# Fitting an antibody Fv to a Pseudomonas DUF1652 protein

The binder covers a largely helical surface on a DUF1652 domain-containing protein from Pseudomonas. Hydrophobic side chains from the helices and an adjoining loop lie among polar and charged ones, and the site extends onto a strand.

Target sequence: MLSTLELRHLIESAFLPLSCECRIDPGGSLHAQIFEPVTGRVELLVTGIPASSLSGNLAITKLIGDIRHDLKATHERRGLQRIR

Starting Fv: VH: QVQLVQSGAEVKKPGASVKVSCKAFGYDLDYYAIHWVRQAPGQGLEWVGWILPLLDETNYAQKFQGRVTMTRDTSISTAYMELSRLRSDDTAVYYCARMIPKYLRADIWGQGTMVTVSS VL: DIQMTQSPSSVSASVGDRVTIACRASESISNSLNWYQQRPGKAPQLLIYAASKLESGVPSRFSGSGSGTDFTLTINSLQPEDFATYYCQQFSRNSLTFGGGTKLEIK

A model of the two together, with the target as the first chain:
Amino acid sequence: MLSTLELRHLIESAFLPLSCECRIDPGGSLHAQIFEPVTGRVELLVTGIPASSLSGNLAITKLIGDIRHDLKATHERRGLQRIR
Amino acid sequence: QVQLVQSGAEVKKPGASVKVSCKAFGYDLDYYAIHWVRQAPGQGLEWVGWILPLLDETNYAQKFQGRVTMTRDTSISTAYMELSRLRSDDTAVYYCARMIPKYLRADIWGQGTMVTVSS
Amino acid sequence: DIQMTQSPSSVSASVGDRVTIACRASESISNSLNWYQQRPGKAPQLLIYAASKLESGVPSRFSGSGSGTDFTLTINSLQPEDFATYYCQQFSRNSLTFGGGTKLEIK
């Protein structure tokens, strides 16, 4: 059984070199804030994920993939918005 | 008890490859990345790279790009580091260590594997 | 890569002494600095993380301070087991660098 600590460590490892602050609230929902560690700029905020839905490696891998997709889209929008 | 146990010492000739193993006990290898760090005789510590076993993802120090491969076999709780095209200056003790993602700190270390490269 | 410079490279001290070891980063790393102890013939062990936080089981005579580019490790009242080599380590941009080490020798 994956512990709360193991789940947080796995998720936080998946977004390096960005920092990730991952927590599970008393209601059992996972929240993750992904930010640039030097500047503190928040790159993405993920909220409201039921930790109970993250009981298997497949579910966890899918969540990580979805967050990474969103991060890539955020960076691409910022790059496209710049005037060259 | 949480520990990492590495394979035994190796002696290799220049041009050969070496594969060092690192077996995890007392925790699930999938959920923590593994650093590989080496130390040439009488020298300081040098980071080689890390692997995140669940995702089979790696990050190699630029110096080792193209020569190092990090893999794992989660069915036997074991991580591997393979270094190819060995040179005499690859002679070192190679450590594996469990990564804690915040600050990329290494909390549990293997005992080290001496790799000697000599003609 | 961020370069880490440790000083001194070696220091001789006696049991009971207070020793301070310095580590400087080539650019600001905030508090992303860890300290390791390596006794002769042994693997390194984590002492301090996030510049100042003691790892579980580390005696309180060890302390760390600093932020930005300048960091120190202080050992109050040296014990015989403290004679070892000490390394700082930074994390930034998914690349790790260690300082060159400070060897603490018995006088």

Numbering is sequential along each chain and follows no antibody scheme. All structures and binding outcomes here are computed estimates, and none has been measured.

In the starting model, VH Tyr31, Tyr32, Leu52 and Pro101 line the target helix that carries His9, Leu10 and Ser13. Target Leu16 is surrounded by VH Trp50, Met99 and Leu104 and by VL Phe91. Salt bridges join VH Glu57 to target Arg68 and VH Lys102 to target Glu21. This design is the first running best.

## 1. VH Pro101 and Lys102

Relative to the running best, VH p.Pro101Asp with p.Lys102Tyr makes a poorer predicted binder. In CDR-H3, Pro101 rests against target His9, Glu12 and Ser13, while Lys102 pairs with target Glu21. The mutant cannot be placed reliably, but plausibly the aspartate repels Glu12 and the neutral tyrosine forfeits the salt bridge.

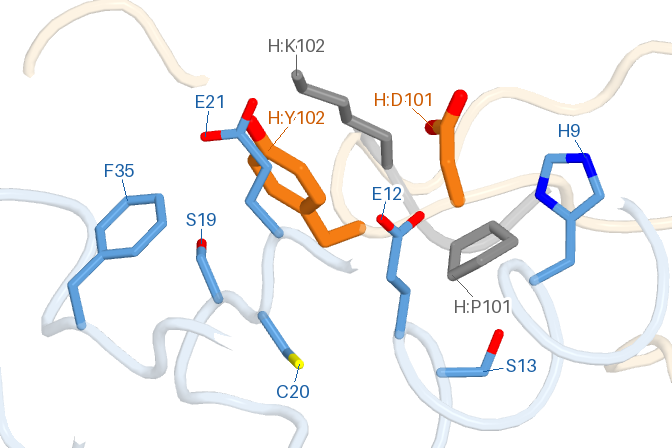
VH p.Pro101Asp and p.Lys102Tyr, with old side chains gray, new ones orange, and target residues including His9, Glu12, Ser13 and Glu21 blue. Here and below, any dashes link polar atoms that lie close in one sampled model; the description keeps to bonds found in a majority of the models.

## 2. VH Glu57 and Pro101

The mutant carrying VH p.Glu57Asp and p.Pro101Gly is predicted to be affinity-reducing. Its binding geometry is uncertain. The shorter aspartate may struggle to reach target Arg68, and glycine removes the ring that both touches the target helix and stiffens CDR-H3. Either edit could be responsible.

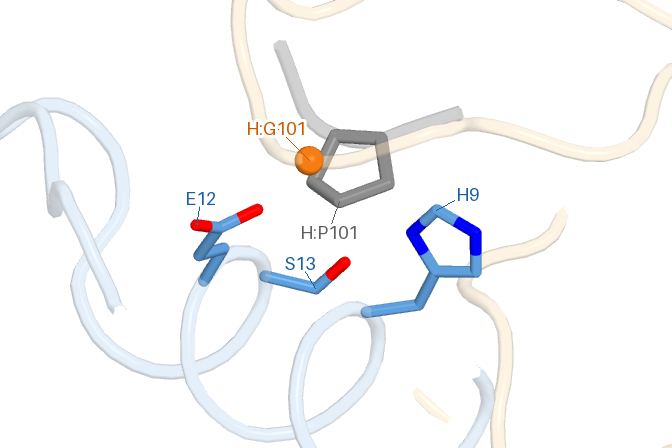
VH p.Pro101Gly beside target His9, Glu12 and Ser13.

## 3. VH Leu52 and Pro101

Once VH p.Leu52Gly and p.Pro101His are made, the binder is expected to grip far more loosely than the running best. Leu52 in CDR-H2 lies against target Leu10 and Ser13, on the helix that Pro101 also meets. No dependable arrangement emerges; glycine may leave a gap while histidine crowds the neighbouring surface.

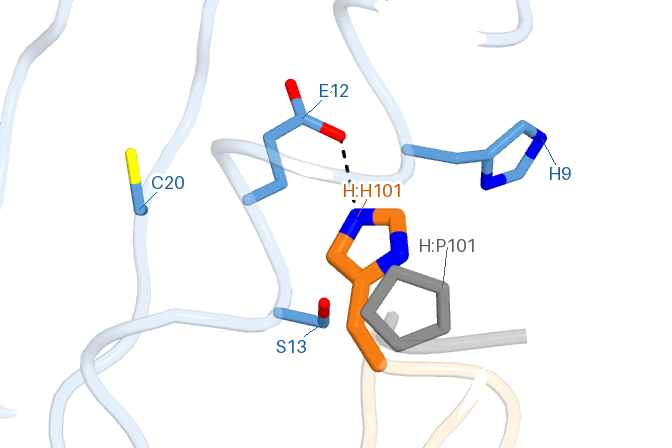
VH p.Pro101His with target His9, Glu12, Ser13 and Cys20.

## 4. VH Tyr32 and Lys102

Compared with the running best, VH p.Tyr32Phe with p.Lys102Arg makes a better predicted binder. Phe32 in CDR-H1 stays against target His9 but gives up the tyrosine's hydrogen bond. Arg102 trades the salt bridge to target Glu21 for one to Glu12, lies along both glutamates, and hydrogen-bonds to the backbone of target Cys22.

Arginine's broad guanidinium group can serve several partners, which may outweigh its closeness to the positive target Arg8. VL Ser30 also gains contact with target Val38. Both edits are carried forward.

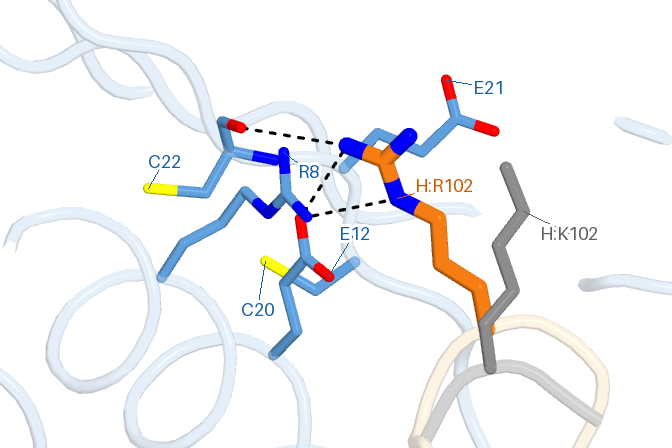
VH p.Lys102Arg among target Arg8, Glu12, Glu21 and Cys22.

## 5. VH Trp50 and Ile100

The prediction classes VH p.Trp50Tyr with p.Ile100Gln as strongly affinity-reducing. In the running best, Trp50 in CDR-H2 covers target Leu16 and Ile100 in CDR-H3 leans on target His9. A smaller ring and a polar amide could weaken this packing, although the mutant yields no trustworthy structure to check.

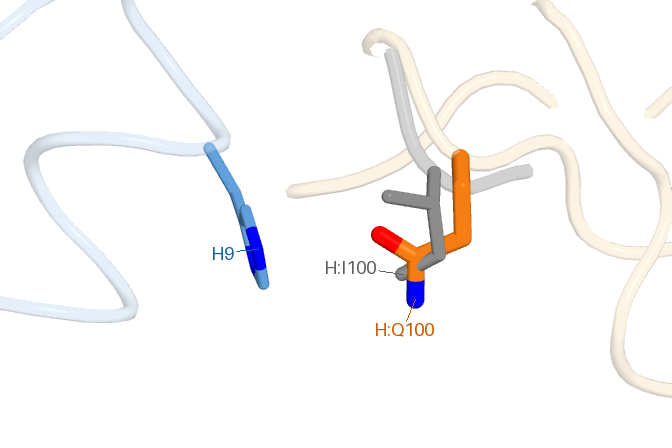
VH p.Ile100Gln next to target His9.

## 6. VH Arg102 and Leu104

With VH p.Arg102Tyr and p.Leu104Thr in place, the modelled grip is looser than that of the running best. Tyrosine cannot replace the salt bridge to target Glu12, and threonine offers target Leu16 less hydrophobic surface than leucine does. Both explanations are inferences, since the new contacts are unresolved.

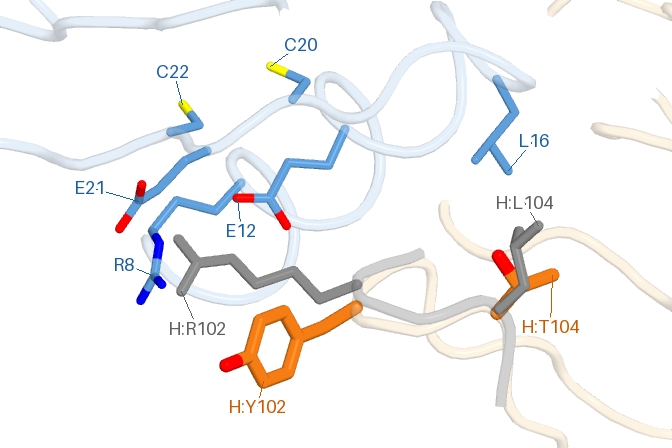
VH p.Arg102Tyr and p.Leu104Thr with target Glu12, Leu16, Glu21 and Cys22.

## 7. VH Arg102 and VL Arg93

Relative to the running best, VH p.Arg102Tyr with VL p.Arg93Lys makes a much poorer predicted binder. VL Arg93 in CDR-L3 only grazes target Pro17 and Glu36, so losing the VH Arg102 network seems the likelier cause. Without a reliable complex, the contacts cannot explain why this mutant falls further than the previous one.

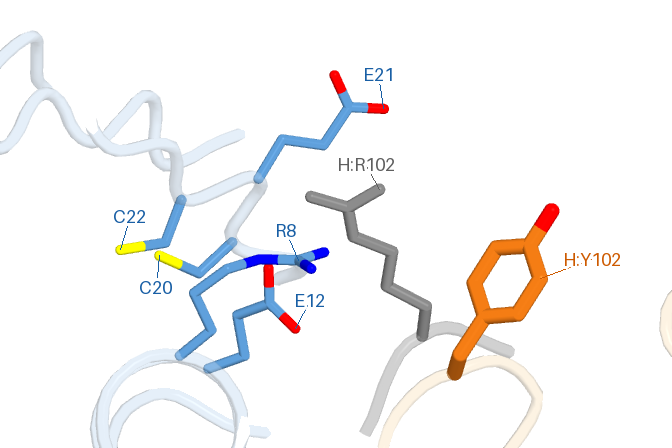
VH p.Arg102Tyr near target Arg8, Glu12, Glu21 and Cys22.

## 8. VH Leu52 and VL Ser30

The mutant combining VH p.Leu52Ile and VL p.Ser30Met is computed to be affinity-neutral. Isoleucine meets target Ser13 as leucine does, and methionine in CDR-L1 takes over the serine's contact with target Val38. Neither finds a new partner, and the edits are not kept.

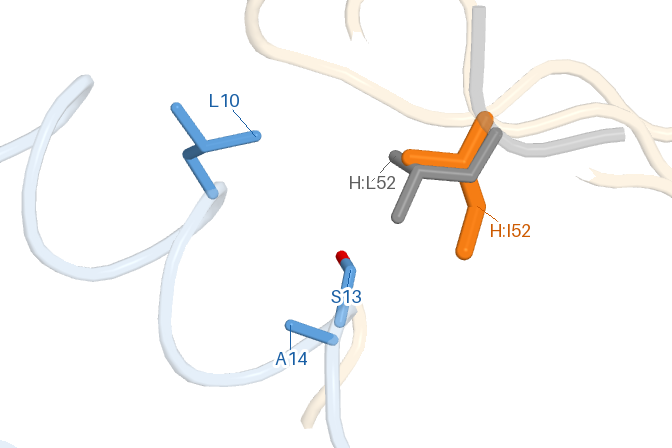
VH p.Leu52Ile with target Leu10, Ser13 and Ala14.

## 9. VL Ser32 and Asn94

Once VL p.Ser32Tyr and p.Asn94Gly are made, the binder is expected to grip more tightly than the running best. Ser32 in CDR-L1 scarcely reaches target Pro37, whereas tyrosine settles against it and hydrogen-bonds to target Ser19. Gly94 in CDR-L3 loses most of the asparagine's contact with target Pro17, while VL Phe91 picks up contact with target Leu16.

Aromatic rings pair well with proline, which makes the tyrosine an appealing explanation, but neither edit is tested alone. Both are carried forward.

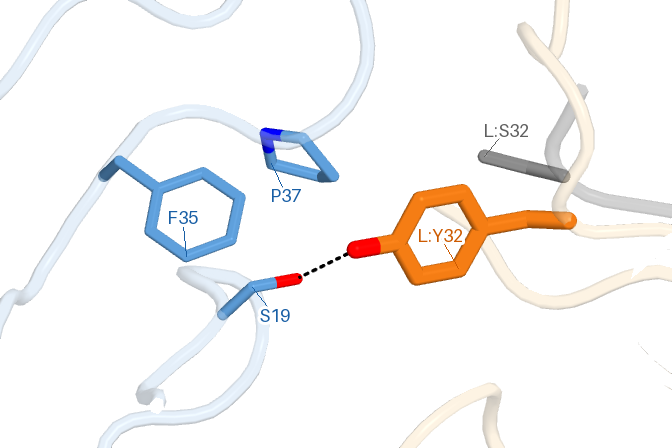
VL p.Ser32Tyr with target Ser19, Phe35 and Pro37.

## 10. VH Arg102

Against the running best, VH p.Arg102Asn makes a poorer predicted binder. Arginine engages target Glu12, Glu21 and Cys22, but asparagine holds no lasting contact. Polarity alone seems insufficient without length and positive charge.

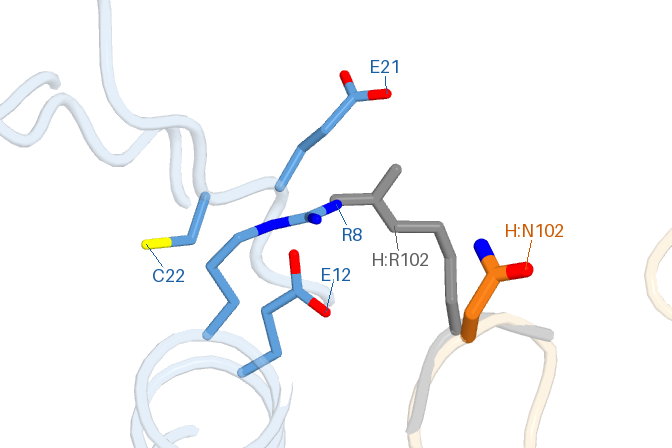
VH p.Arg102Asn with target Arg8, Glu12, Glu21 and Cys22.

## 11. VH Asp30 and Leu55

The mutant with VH p.Asp30Thr and p.Leu55Thr is predicted to be affinity-reducing. Asp30 in CDR-H1 only brushes target Leu10 and Asn57, while Leu55 in CDR-H2 sits against target Thr61 and Ile64. Neither threonine engages the target consistently.

Elsewhere, VH Leu52 gains contact with target Leu10, and VH Asp28 comes near the similarly negative target Glu6. The lost Leu55 packing is a plausible cause, though it is not isolated.

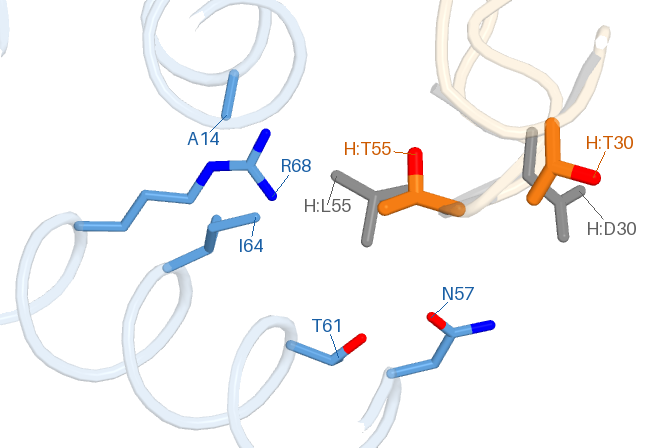
VH p.Asp30Thr and p.Leu55Thr with target Asn57, Thr61 and Ile64.

## 12. VH Pro101 and Arg102

After VH p.Pro101Ser and p.Arg102Met, the computed grip is far looser than that of the running best. The mutant has no clear placement on the target. Serine probably relaxes the loop's fit against target His9, Glu12 and Ser13, and methionine, though long, lacks arginine's charge and hydrogen-bond donors.

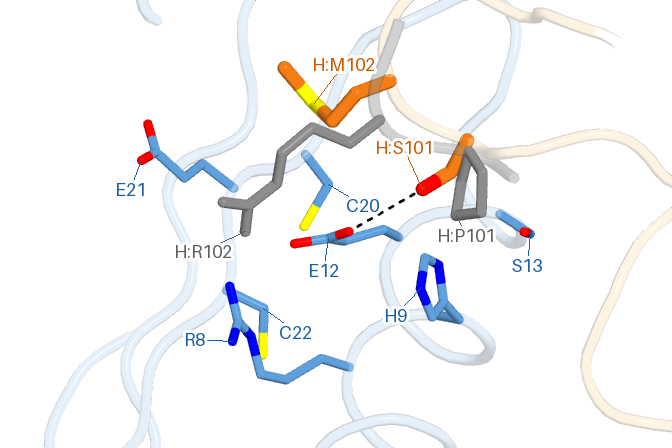
VH p.Pro101Ser and p.Arg102Met with target His9, Glu12, Ser13 and Glu21.

## 13. VH Pro101 and VL Gly94

Relative to the running best, VH p.Pro101Ala with VL p.Gly94Phe makes a poorer predicted binder. Alanine still meets target Glu12 and Ser13 but loses His9. Phenylalanine makes fuller contact with target Pro17 than glycine does, yet the pair still falls short. The cost may lie in losing proline's shape, glycine's backbone freedom, or both.

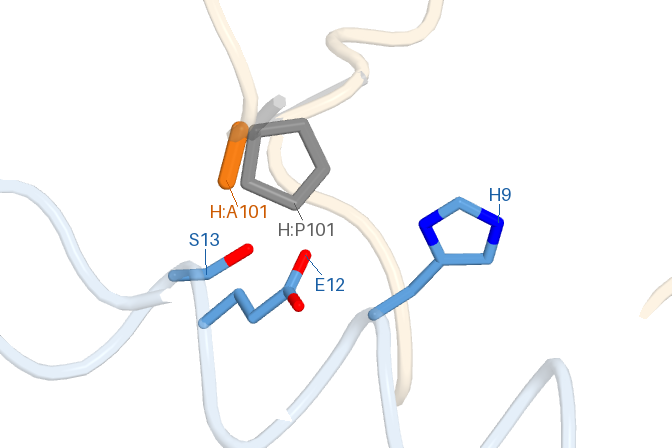
VH p.Pro101Ala beside target His9, Glu12 and Ser13.

## 14. VH Ile100

The prediction classes VH p.Ile100Leu as affinity-neutral. Leucine only skims target His9, where isoleucine rests firmly, and VH Leu55 loses touch with target Ile64. These particular contacts appear to tolerate some loosening. The running best keeps isoleucine.

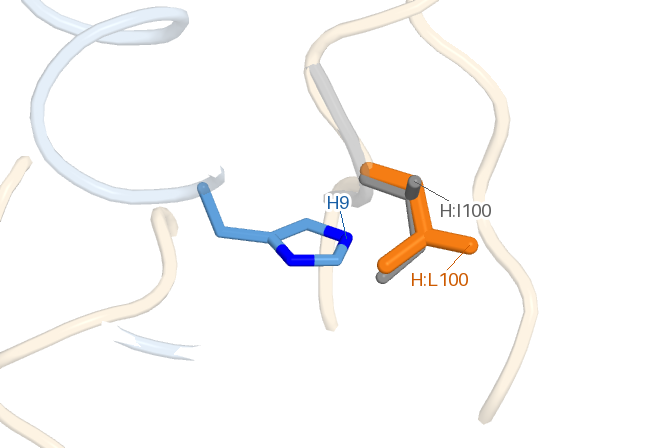
VH p.Ile100Leu next to target His9.

## 15. VH Arg102

Once VH p.Arg102Lys is made, the binder is expected to grip more loosely than the running best. Lysine restores the original salt bridge to target Glu21 but loses Glu12 and the Cys22 backbone. This reversal isolates one edit from mutant 4 and suggests that arginine's shape and hydrogen bonding matter beyond its charge.

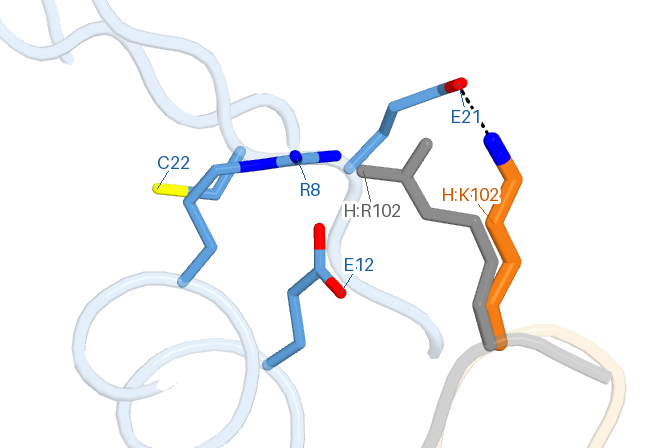
VH p.Arg102Lys with target Arg8, Glu12, Glu21 and Cys22.

## 16. VH Ala33

Compared with the running best, VH p.Ala33Leu makes a far better predicted binder. Alanine in CDR-H1 has no stable contact with the target, whereas leucine reaches target Ser13. VH Leu52 also gains contact with target Leu10.

The larger side chain probably fills spare room beside the helix, and the gain comes despite VH Asp28 approaching the like charge of target Glu6. As the only change, this edit earns the credit and is kept.

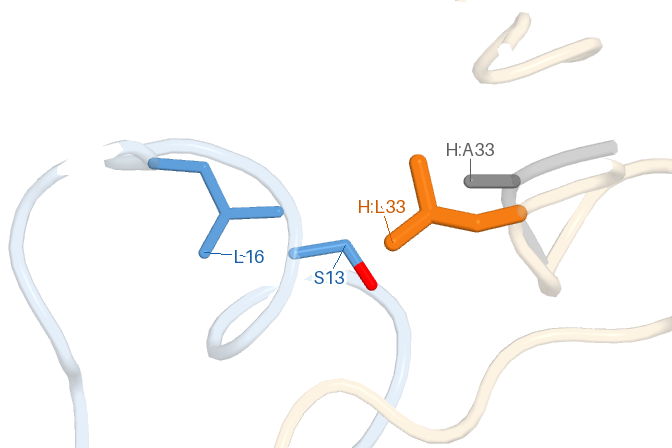
VH p.Ala33Leu with target Ser13 and Leu16.

## The resulting design

Mutant 16 is the overall best and is predicted to bind far better than the start. It carries VH p.Tyr32Phe, p.Ala33Leu and p.Lys102Arg, together with VL p.Ser32Tyr and p.Asn94Gly.

Final Fv: VH: QVQLVQSGAEVKKPGASVKVSCKAFGYDLDYFLIHWVRQAPGQGLEWVGWILPLLDETNYAQKFQGRVTMTRDTSISTAYMELSRLRSDDTAVYYCARMIPRYLRADIWGQGTMVTVSS VL: DIQMTQSPSSVSASVGDRVTIACRASESISNYLNWYQQRPGKAPQLLIYAASKLESGVPSRFSGSGSGTDFTLTINSLQPEDFATYYCQQFSRGSLTFGGGTKLEIK

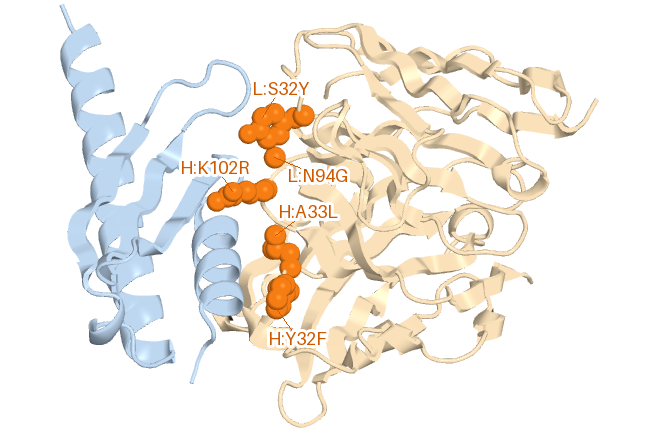
The whole final complex, with the target pale blue, the binder pale orange, and side chains that differ from the start as orange spheres.

## What this target wants from a binder

The predictions favor close packing along the target helix from Glu6 to Ser13, supplied by VH Tyr31, Phe32, Leu33, Leu52, Ile100 and Pro101. The clearest evidence supports leucine over alanine at VH 33, and arginine at VH 102 to engage target Glu12, Glu21 and the Cys22 backbone. Leucine and isoleucine appear interchangeable at VH 52 and 100.

Other preferences rest on paired edits and are less certain. The models favor large hydrophobic side chains at VH 50 and 104 around target Leu16, leucine at VH 55 against target Thr61, and glutamate at VH 57 opposite target Arg68. They also favor tyrosine at VL 32, reaching target Ser19 and Pro37, accompanied by glycine at VL 94.

The predictions argue against replacing VH Arg102, even with lysine, and against making the hydrophobic contact residues smaller or more polar. VH Pro101 is also best retained: every mutant that changes it is predicted to bind more weakly, although each carries a second edit.